# Fitting a helical minibinder to FagA

A single tryptophan stands among the glutamates, arginines and tyrosines of a largely helical site on FagA, a protein from Cellvibrio. The binder facing this site is a 75-residue helical miniprotein.

Target sequence: MQPQTNPVSHAELVHIRRKIRWGEEPDNSLLISRWLAQENQDLESTREELRQRYKTQFTLLMETIVDELVPAHWRCLCLDNIHRPLQSLKQISDSSQSEGQIRQLTRELAIQSYYVRHSLRF

Starting binder: GRPISLDEFERDLRRRFELLKEYLREVPPDDPEEKRFLTSLFRKYRRRFFRRRGIPDARIDEMLEFLFRELEAEQ

Predicted complex (target, then binder):
Amino acid sequence: MQPQTNPVSHAELVHIRRKIRWGEEPDNSLLISRWLAQENQDLESTREELRQRYKTQFTLLMETIVDELVPAHWRCLCLDNIHRPLQSLKQISDSSQSEGQIRQLTRELAIQSYYVRHSLRF
Amino acid sequence: GRPISLDEFERDLRRRFELLKEYLREVPPDDPEEKRFLTSLFRKYRRRFFRRRGIPDARIDEMLEFLFRELEAEQ
């Protein structure tokens, strides 16, 4: 039996990130989960490289969530998934500095959730 | 989206600022550092949004300073 795992190319990941950031496929409800699975297939990252990757994932979703020009349904799907990179950061946290960064991201998510919830209400 | 007028900019920013004030009343910050963090997030994301809608940074910052001064006067 031959192993046949082919990681997604860098160019494909760049393409997927653009689709997420701009809500280009707002009905593709599995896109974010697939993206995170593809991003996280790495075998040889250091803890600091993982931290930067998870922060970048959180930031991409957050920038999409706060962008009122993106379709509201897609912003809500991003909200439904942003806990995933945040939880990944918590799992590898190993210092008071990293805990402080996680606290700030958690606070940012709380207030931006509030804005989205109240914007959609109107 | 298309660029917005200065009047639309001011109305929209005021509306968003009222949401910030409502949030701060409902979920008071634990300390002044947290309040500064939350207000800096508001400035960051509103500047980014309105820059994309064609408003110069100087105009955005001027209106933000006016709104925050107004808030201080209400305290």

All structures and binding shifts here come from computation, and no experiment has confirmed them. Each step alters the binder and is compared with the reference, the best design up to that point.

## 1. E22D+Y23K+E26G

E22D+Y23K+E26G seems, in the prediction, to diminish affinity sharply. In the reference, all three first-helix residues lie against the target's Y114: both glutamates hydrogen-bond to it, and Y23 also reaches I111. The variant cannot be placed reliably. Stripping away the partners of Y114 is a plausible cause, though no single change can be blamed.

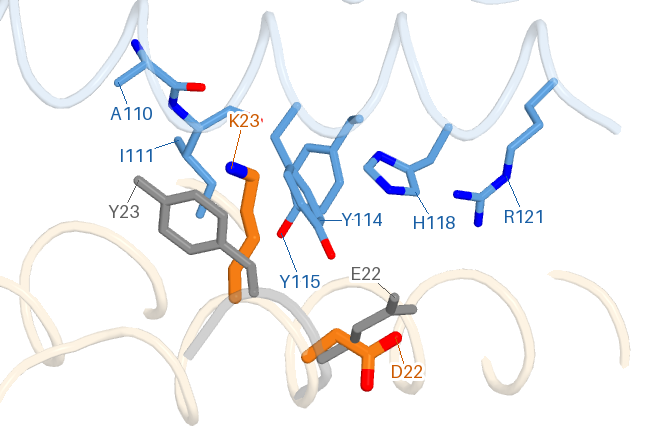
Y23K and E22D overlaid on the earlier pose near target I111, Y114 and Y115, with old side chains gray, new ones orange and target residues blue. Each close-up shows one of several predicted models, with close polar atoms joined by dashes; a bond that most other predictions lack is treated as absent in the text.

## 2. E62A

The short version for E62A: likely no change in predicted binding. This third-helix position makes no lasting contact with FagA as either glutamate or alanine, which probably explains the indifference. The reference stands.

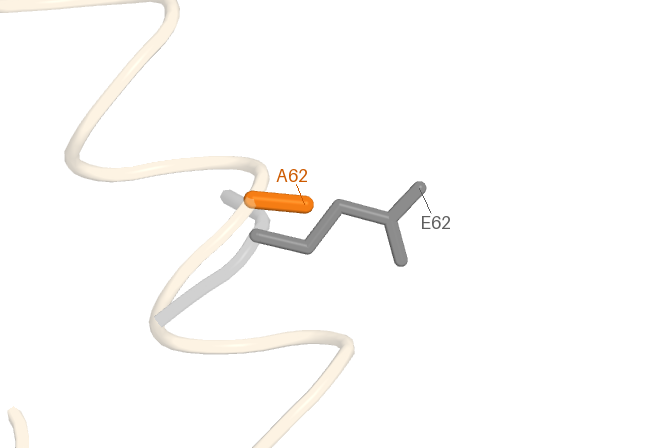
E62A, with no target residue near enough to draw.

## 3. F49M

If F49M is engineered into this binder, the target is expected to find it a far looser partner. F49, in the second helix, rests against the target's loop residues E68 and L69. Methionine yields no dependable bound model, so hydrophobic character alone appears insufficient here.

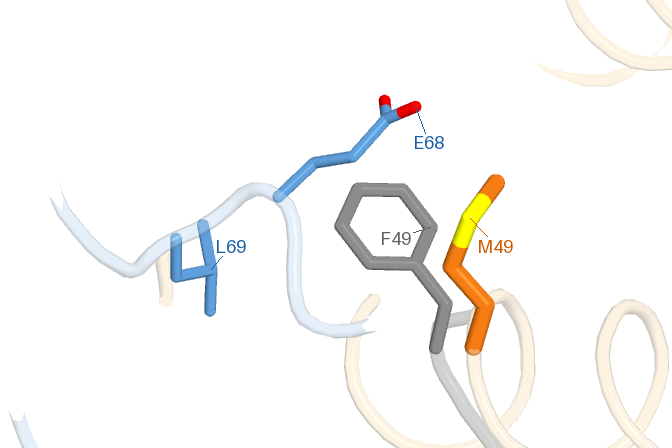
F49M beside target E68 and L69.

## 4. F49N

I'd call F49N a heavy loser for predicted binding. The ring that meets the target's E68 and L69 becomes a small amide, and the binding mode turns uncertain. A polar group may be costly to bury against this loop.

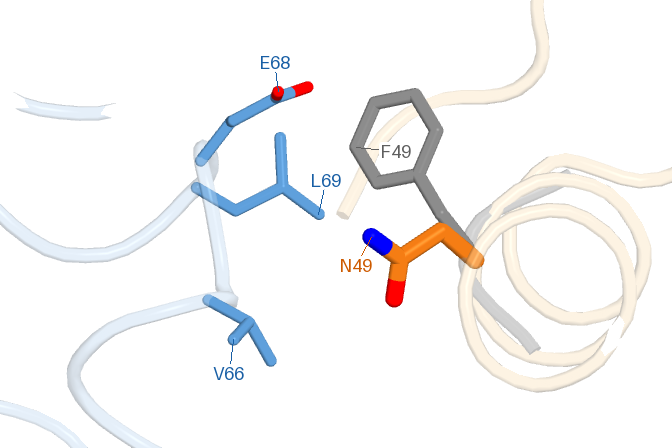
F49N overlaid on the earlier pose beside target V66, E68 and L69.

## 5. R52K

Once R52K is introduced, the binder is predicted to become much weaker. R52, in the second helix, forms a salt bridge with the target's D67 while lying near its like-charged R21. Lysine keeps the charge but gives no trustworthy pose, suggesting that arginine's reach or its broad guanidinium group matters.

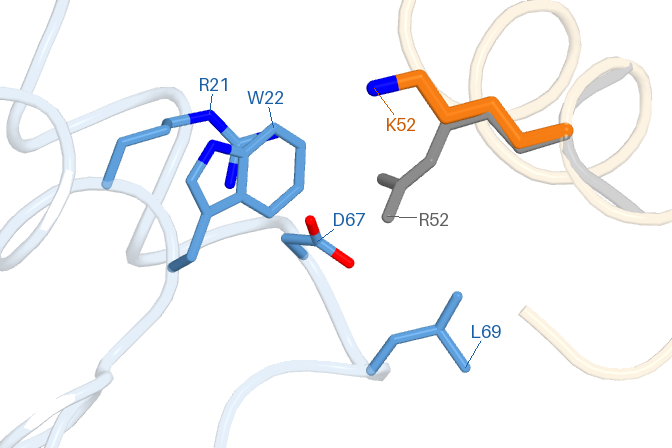
R52K overlaid on the earlier pose among target R21, W22, D67 and L69.

## 6. Y45F

Entry for Y45F: relative to the reference, computed binding deteriorates greatly. Y45, midway along the second helix, sits against the target's V66 and Q112 and hydrogen-bonds to E108. Phenylalanine lacks only the hydroxyl, yet the model finds no convincing placement. The position probably needs a hydrogen-bond donor for E108.

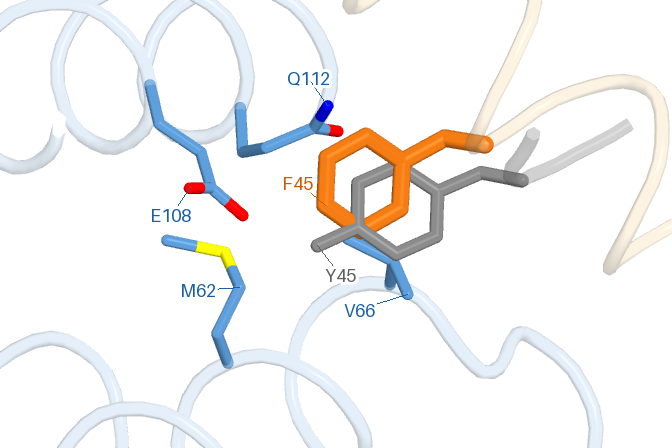
Y45F among target M62, V66, E108 and Q112.

## 7. R16M+E26I+E34D

R16M+E26I+E34D seems to diminish modelled affinity. M16 trades arginine's salt bridge with the target's E68 for a backbone hydrogen bond to Y115. I26 gives up the hydrogen bond to Y114 and only grazes it, while D34 retains the salt bridge with R107. Binder R46 also loses its pairing with E68. New contacts around Y115 apparently cannot repay these polar losses, and the changes are dropped.

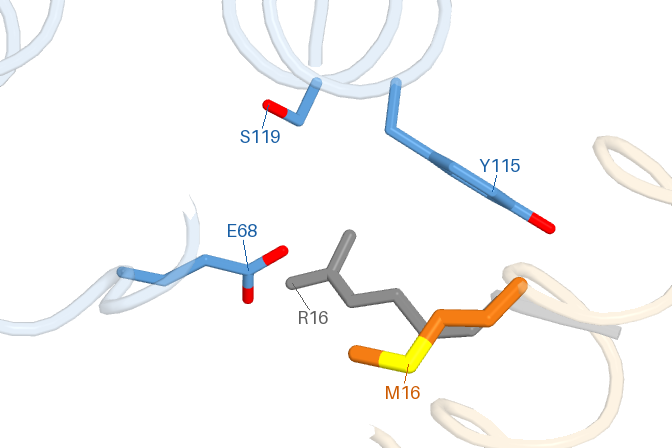
R16M near target E68, Y115 and S119.

## 8. L38M

The short version for L38M: likely much worse binding, by computation. L38, in the second helix, leans on the target's I111. Methionine is similarly sized and also nonpolar, yet no reliable complex emerges. The contacts do not explain so large an effect.

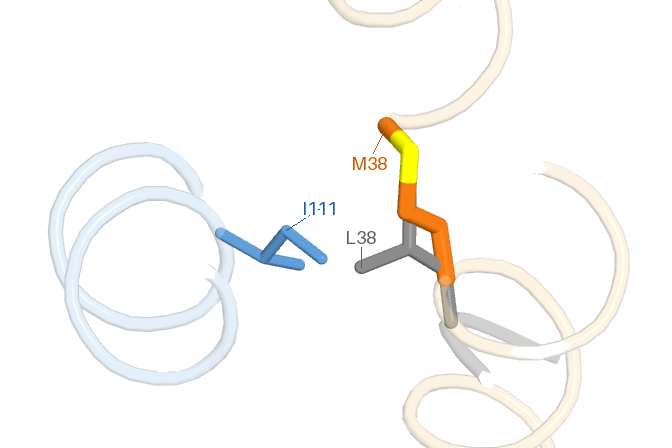
L38M next to target I111.

## 9. R53Y

If R53Y is built in, the target is predicted to find the binder a much looser partner. R53, late in the second helix, lies against the target's L69; with tyrosine the pose is unresolved. A rigid, uncharged ring may fit poorly beside this acidic loop.

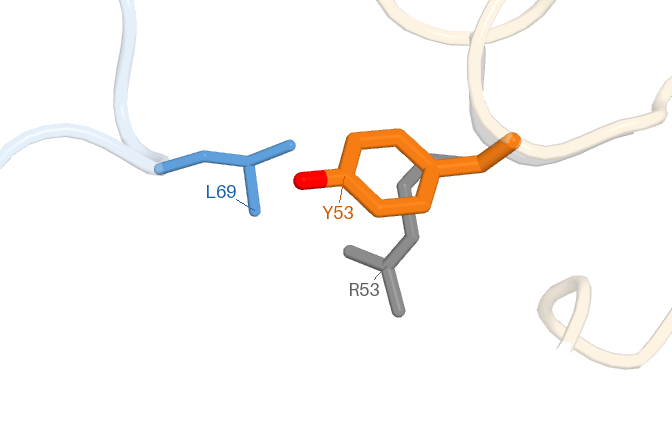
R53Y overlaid on the earlier pose next to target L69.

## 10. F49V

I'd call F49V a winner for predicted binding. Valine sits against the target's D67 instead of E68 and L69, and the binder shifts. Its R15 gains a salt bridge with E68 and its L20 meets Y115, although its E22 loses the hydrogen bond to Y114 and its R16 approaches the target's like-charged R75.

Given the results with methionine and asparagine, a compact, branched, nonpolar side chain may be what permits this new seating. The variant becomes the reference.

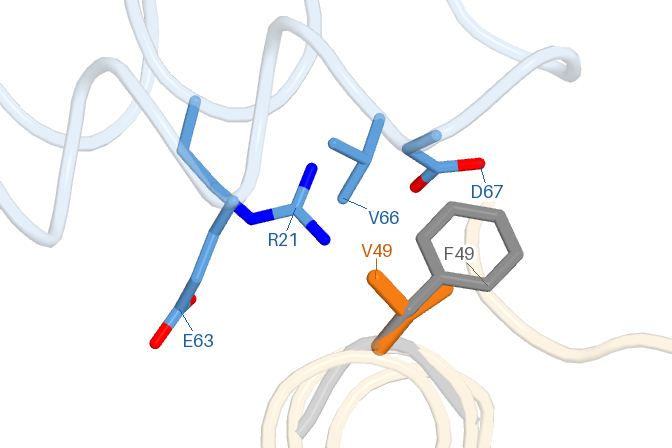
F49V near target R21, E63, V66 and D67, with the old binder overlaid on the new pose.

## 11. F37Y

Once F37Y is introduced, the binder becomes far weaker in the model. F37, in the second helix, covers the target's Q104, R107 and I111, whereas tyrosine holds only R107. Binder R48 also leaves T59. The added hydroxyl may keep the ring from settling on this patch.

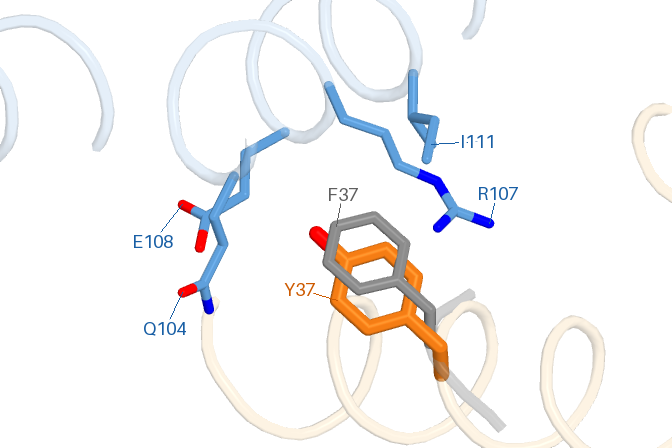
F37Y facing target Q104, R107, E108 and I111.

## 12. R16A+Y23G+F37Y

Entry for R16A+Y23G+F37Y: against the reference, predicted binding deteriorates severely. The changes remove the side chain that pairs with the target's E68 and the ring lying on Y114, and repeat the tyrosine at 37. No credible pose remains. F37Y is already costly alone, so the share of the other two is unknown.

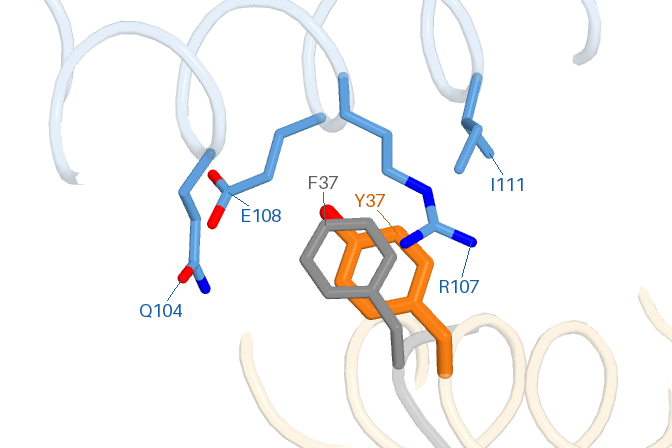
F37Y with target Q104, R107, E108 and I111.

## 13. L20M+E22Q+L38R

L20M+E22Q+L38R seems to enhance computed affinity. M20 meets the target's Y115 as leucine did, Q22 skims Y114 and H118 as glutamate did, and R38 takes over the contact with I111, presumably through its aliphatic stem.

These nearly unchanged contacts do not explain the gain. A more positive binder might suit the site's many acidic residues, but no change is isolated. All three enter the reference.

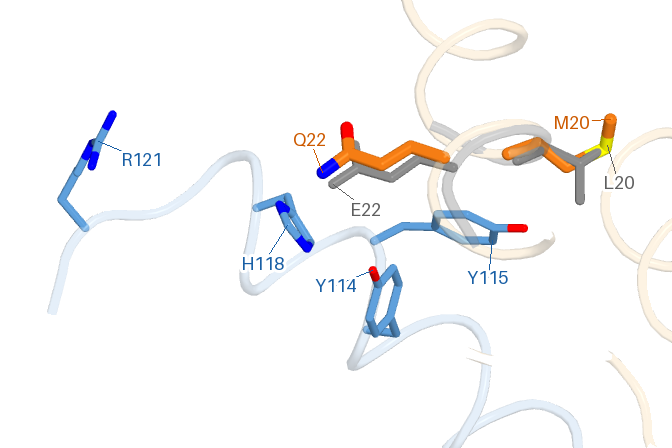
L20M and E22Q near target Y114, Y115, H118 and R121.

## 14. D12S

The short version for D12S: likely better binding, according to the model. D12, in the first helix, holds a negative charge close to the target's E68. Serine removes that charge and hydrogen-bonds to the same glutamate. Turning repulsion into attraction plausibly outweighs the contacts lost between binder M20 and target Y115 and between binder Y45 and target E63. D12S is carried forward.

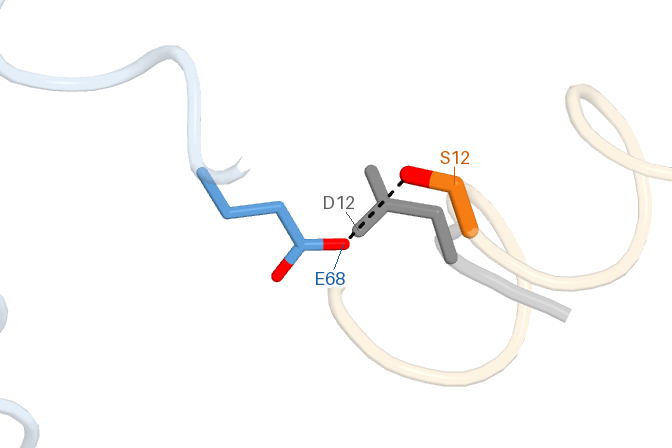
D12S beside target E68.

## 15. Y45W

If Y45W is engineered in, the target is expected to find the binder an essentially unchanged partner. Like tyrosine, tryptophan touches the target's M62 and V66 and hydrogen-bonds to E108, supporting the idea that a donor matters here. The larger ring also reaches T59 and E63, but binder R48 loses its packing against them, so the exchange may simply cancel. The reference keeps Y45.

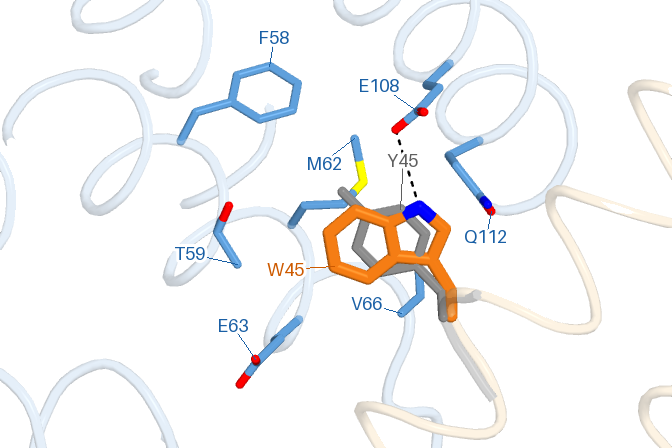
Y45W among target T59, M62, E63, V66 and E108.

## 16. F37Y+Y45W+R46Q

I'd call F37Y+Y45W+R46Q a loser for modelled binding. Y37 keeps the target's R107 and I111 but releases Q104 and E108, and W45 makes no hydrogen bond to E108 this time. Q46 gives up arginine's hydrogen bond to the V66 backbone, which binder R16 picks up. Binder E33 also loses its salt bridge with R107. A looser hold around R107 and E108 may account for the decline.

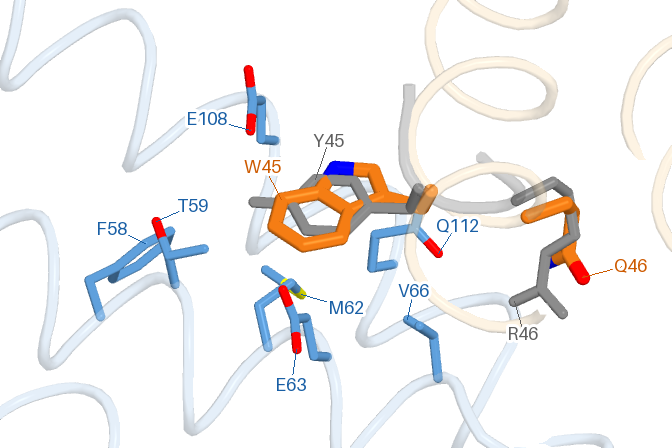
Y45W and R46Q with target T59, M62, E63, V66 and E108.

## 17. L19G

Once L19G is introduced, the binder is predicted to be weaker. L19 has no persistent target contact in the reference, and glycine only brushes the target's Y115. The first helix gains contacts with I111, Y114 and Y115, but on the second, binder E34 loses R107, and Y45 and R46 lose V66. Glycine favors helices poorly and leaves a gap, so the effect is probably indirect, through the binder's own structure.

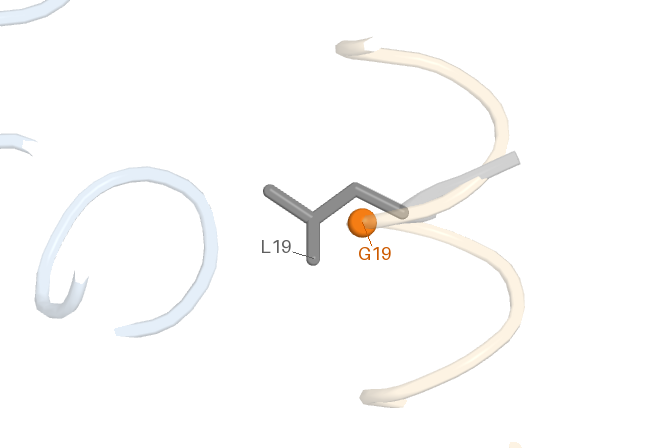
L19G, with no target residue within drawing range.

## 18. F37Y

Entry for F37Y: relative to the present reference, predicted binding deteriorates. The ring again keeps the target's R107 and I111 while losing Q104 and E108. Binder L41 leaves Q112 and R48 leaves T59, despite new contacts from R16 and L19 to Y115. As in step 11, the hydroxyl appears to disturb a close fit.

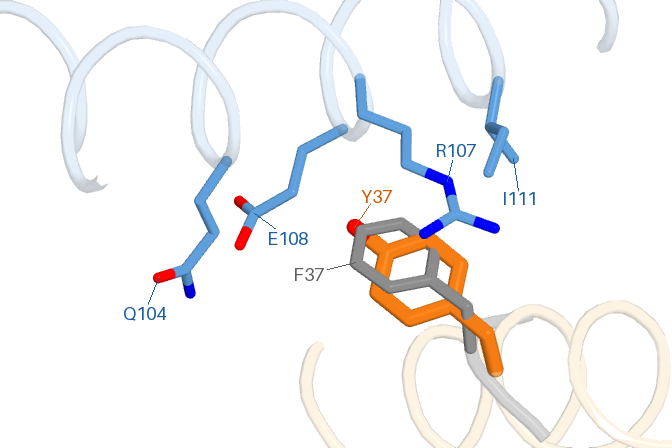
F37Y against target Q104, R107, E108 and I111.

## What FagA wants from a binder

The best design is the reference from step 14, carrying D12S+L20M+E22Q+L38R+F49V. It is predicted to bind far better than the start, through a confidently modelled interface.

Final binder: GRPISLDEFERSLRRRFELMKQYLREVPPDDPEEKRFRTSLFRKYRRRVFRRRGIPDARIDEMLEFLFRELEAEQ

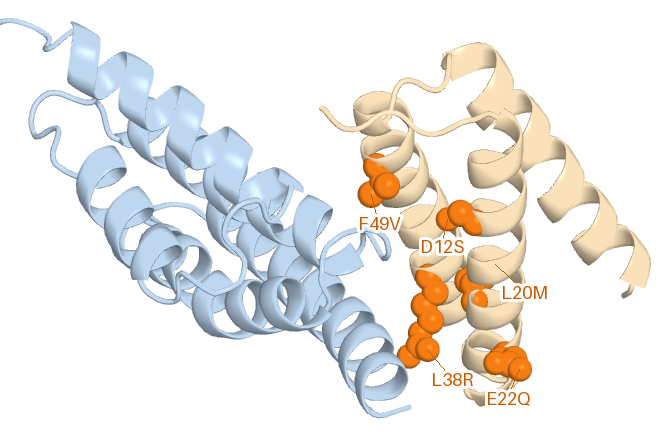
The final complex, with the target pale blue, the binder pale orange and side chains that differ from the start as orange spheres.

The predictions favor an interface carried mainly by the binder's second helix. F37, R38 and L41 cover the target's I111, with phenylalanine preferred to tyrosine at 37. Position 45 needs an aromatic ring that can hydrogen-bond to E108, and 49 does best with compact valine. On the first helix, Y23 and E26 hold the target's Y114, though they are changed only in combinations.

The models also favor complementary charge. Binder S12, R15 and R16 surround the target's E68; K44 pairs with E108, R48 and R52 with E63, and R53 with D67. Binder E33 and E34 answer the target's R107, while R52 and R53 also rest against its tryptophan, W22.

The predictions argue against an acid at 12, glycine at 19, methionine at 38 or 49, asparagine at 49, phenylalanine at 45, lysine at 52 and tyrosine at 53. Several of these are tried only before the pose shifts, but they show that even a conservative change can be costly in the modelled interface.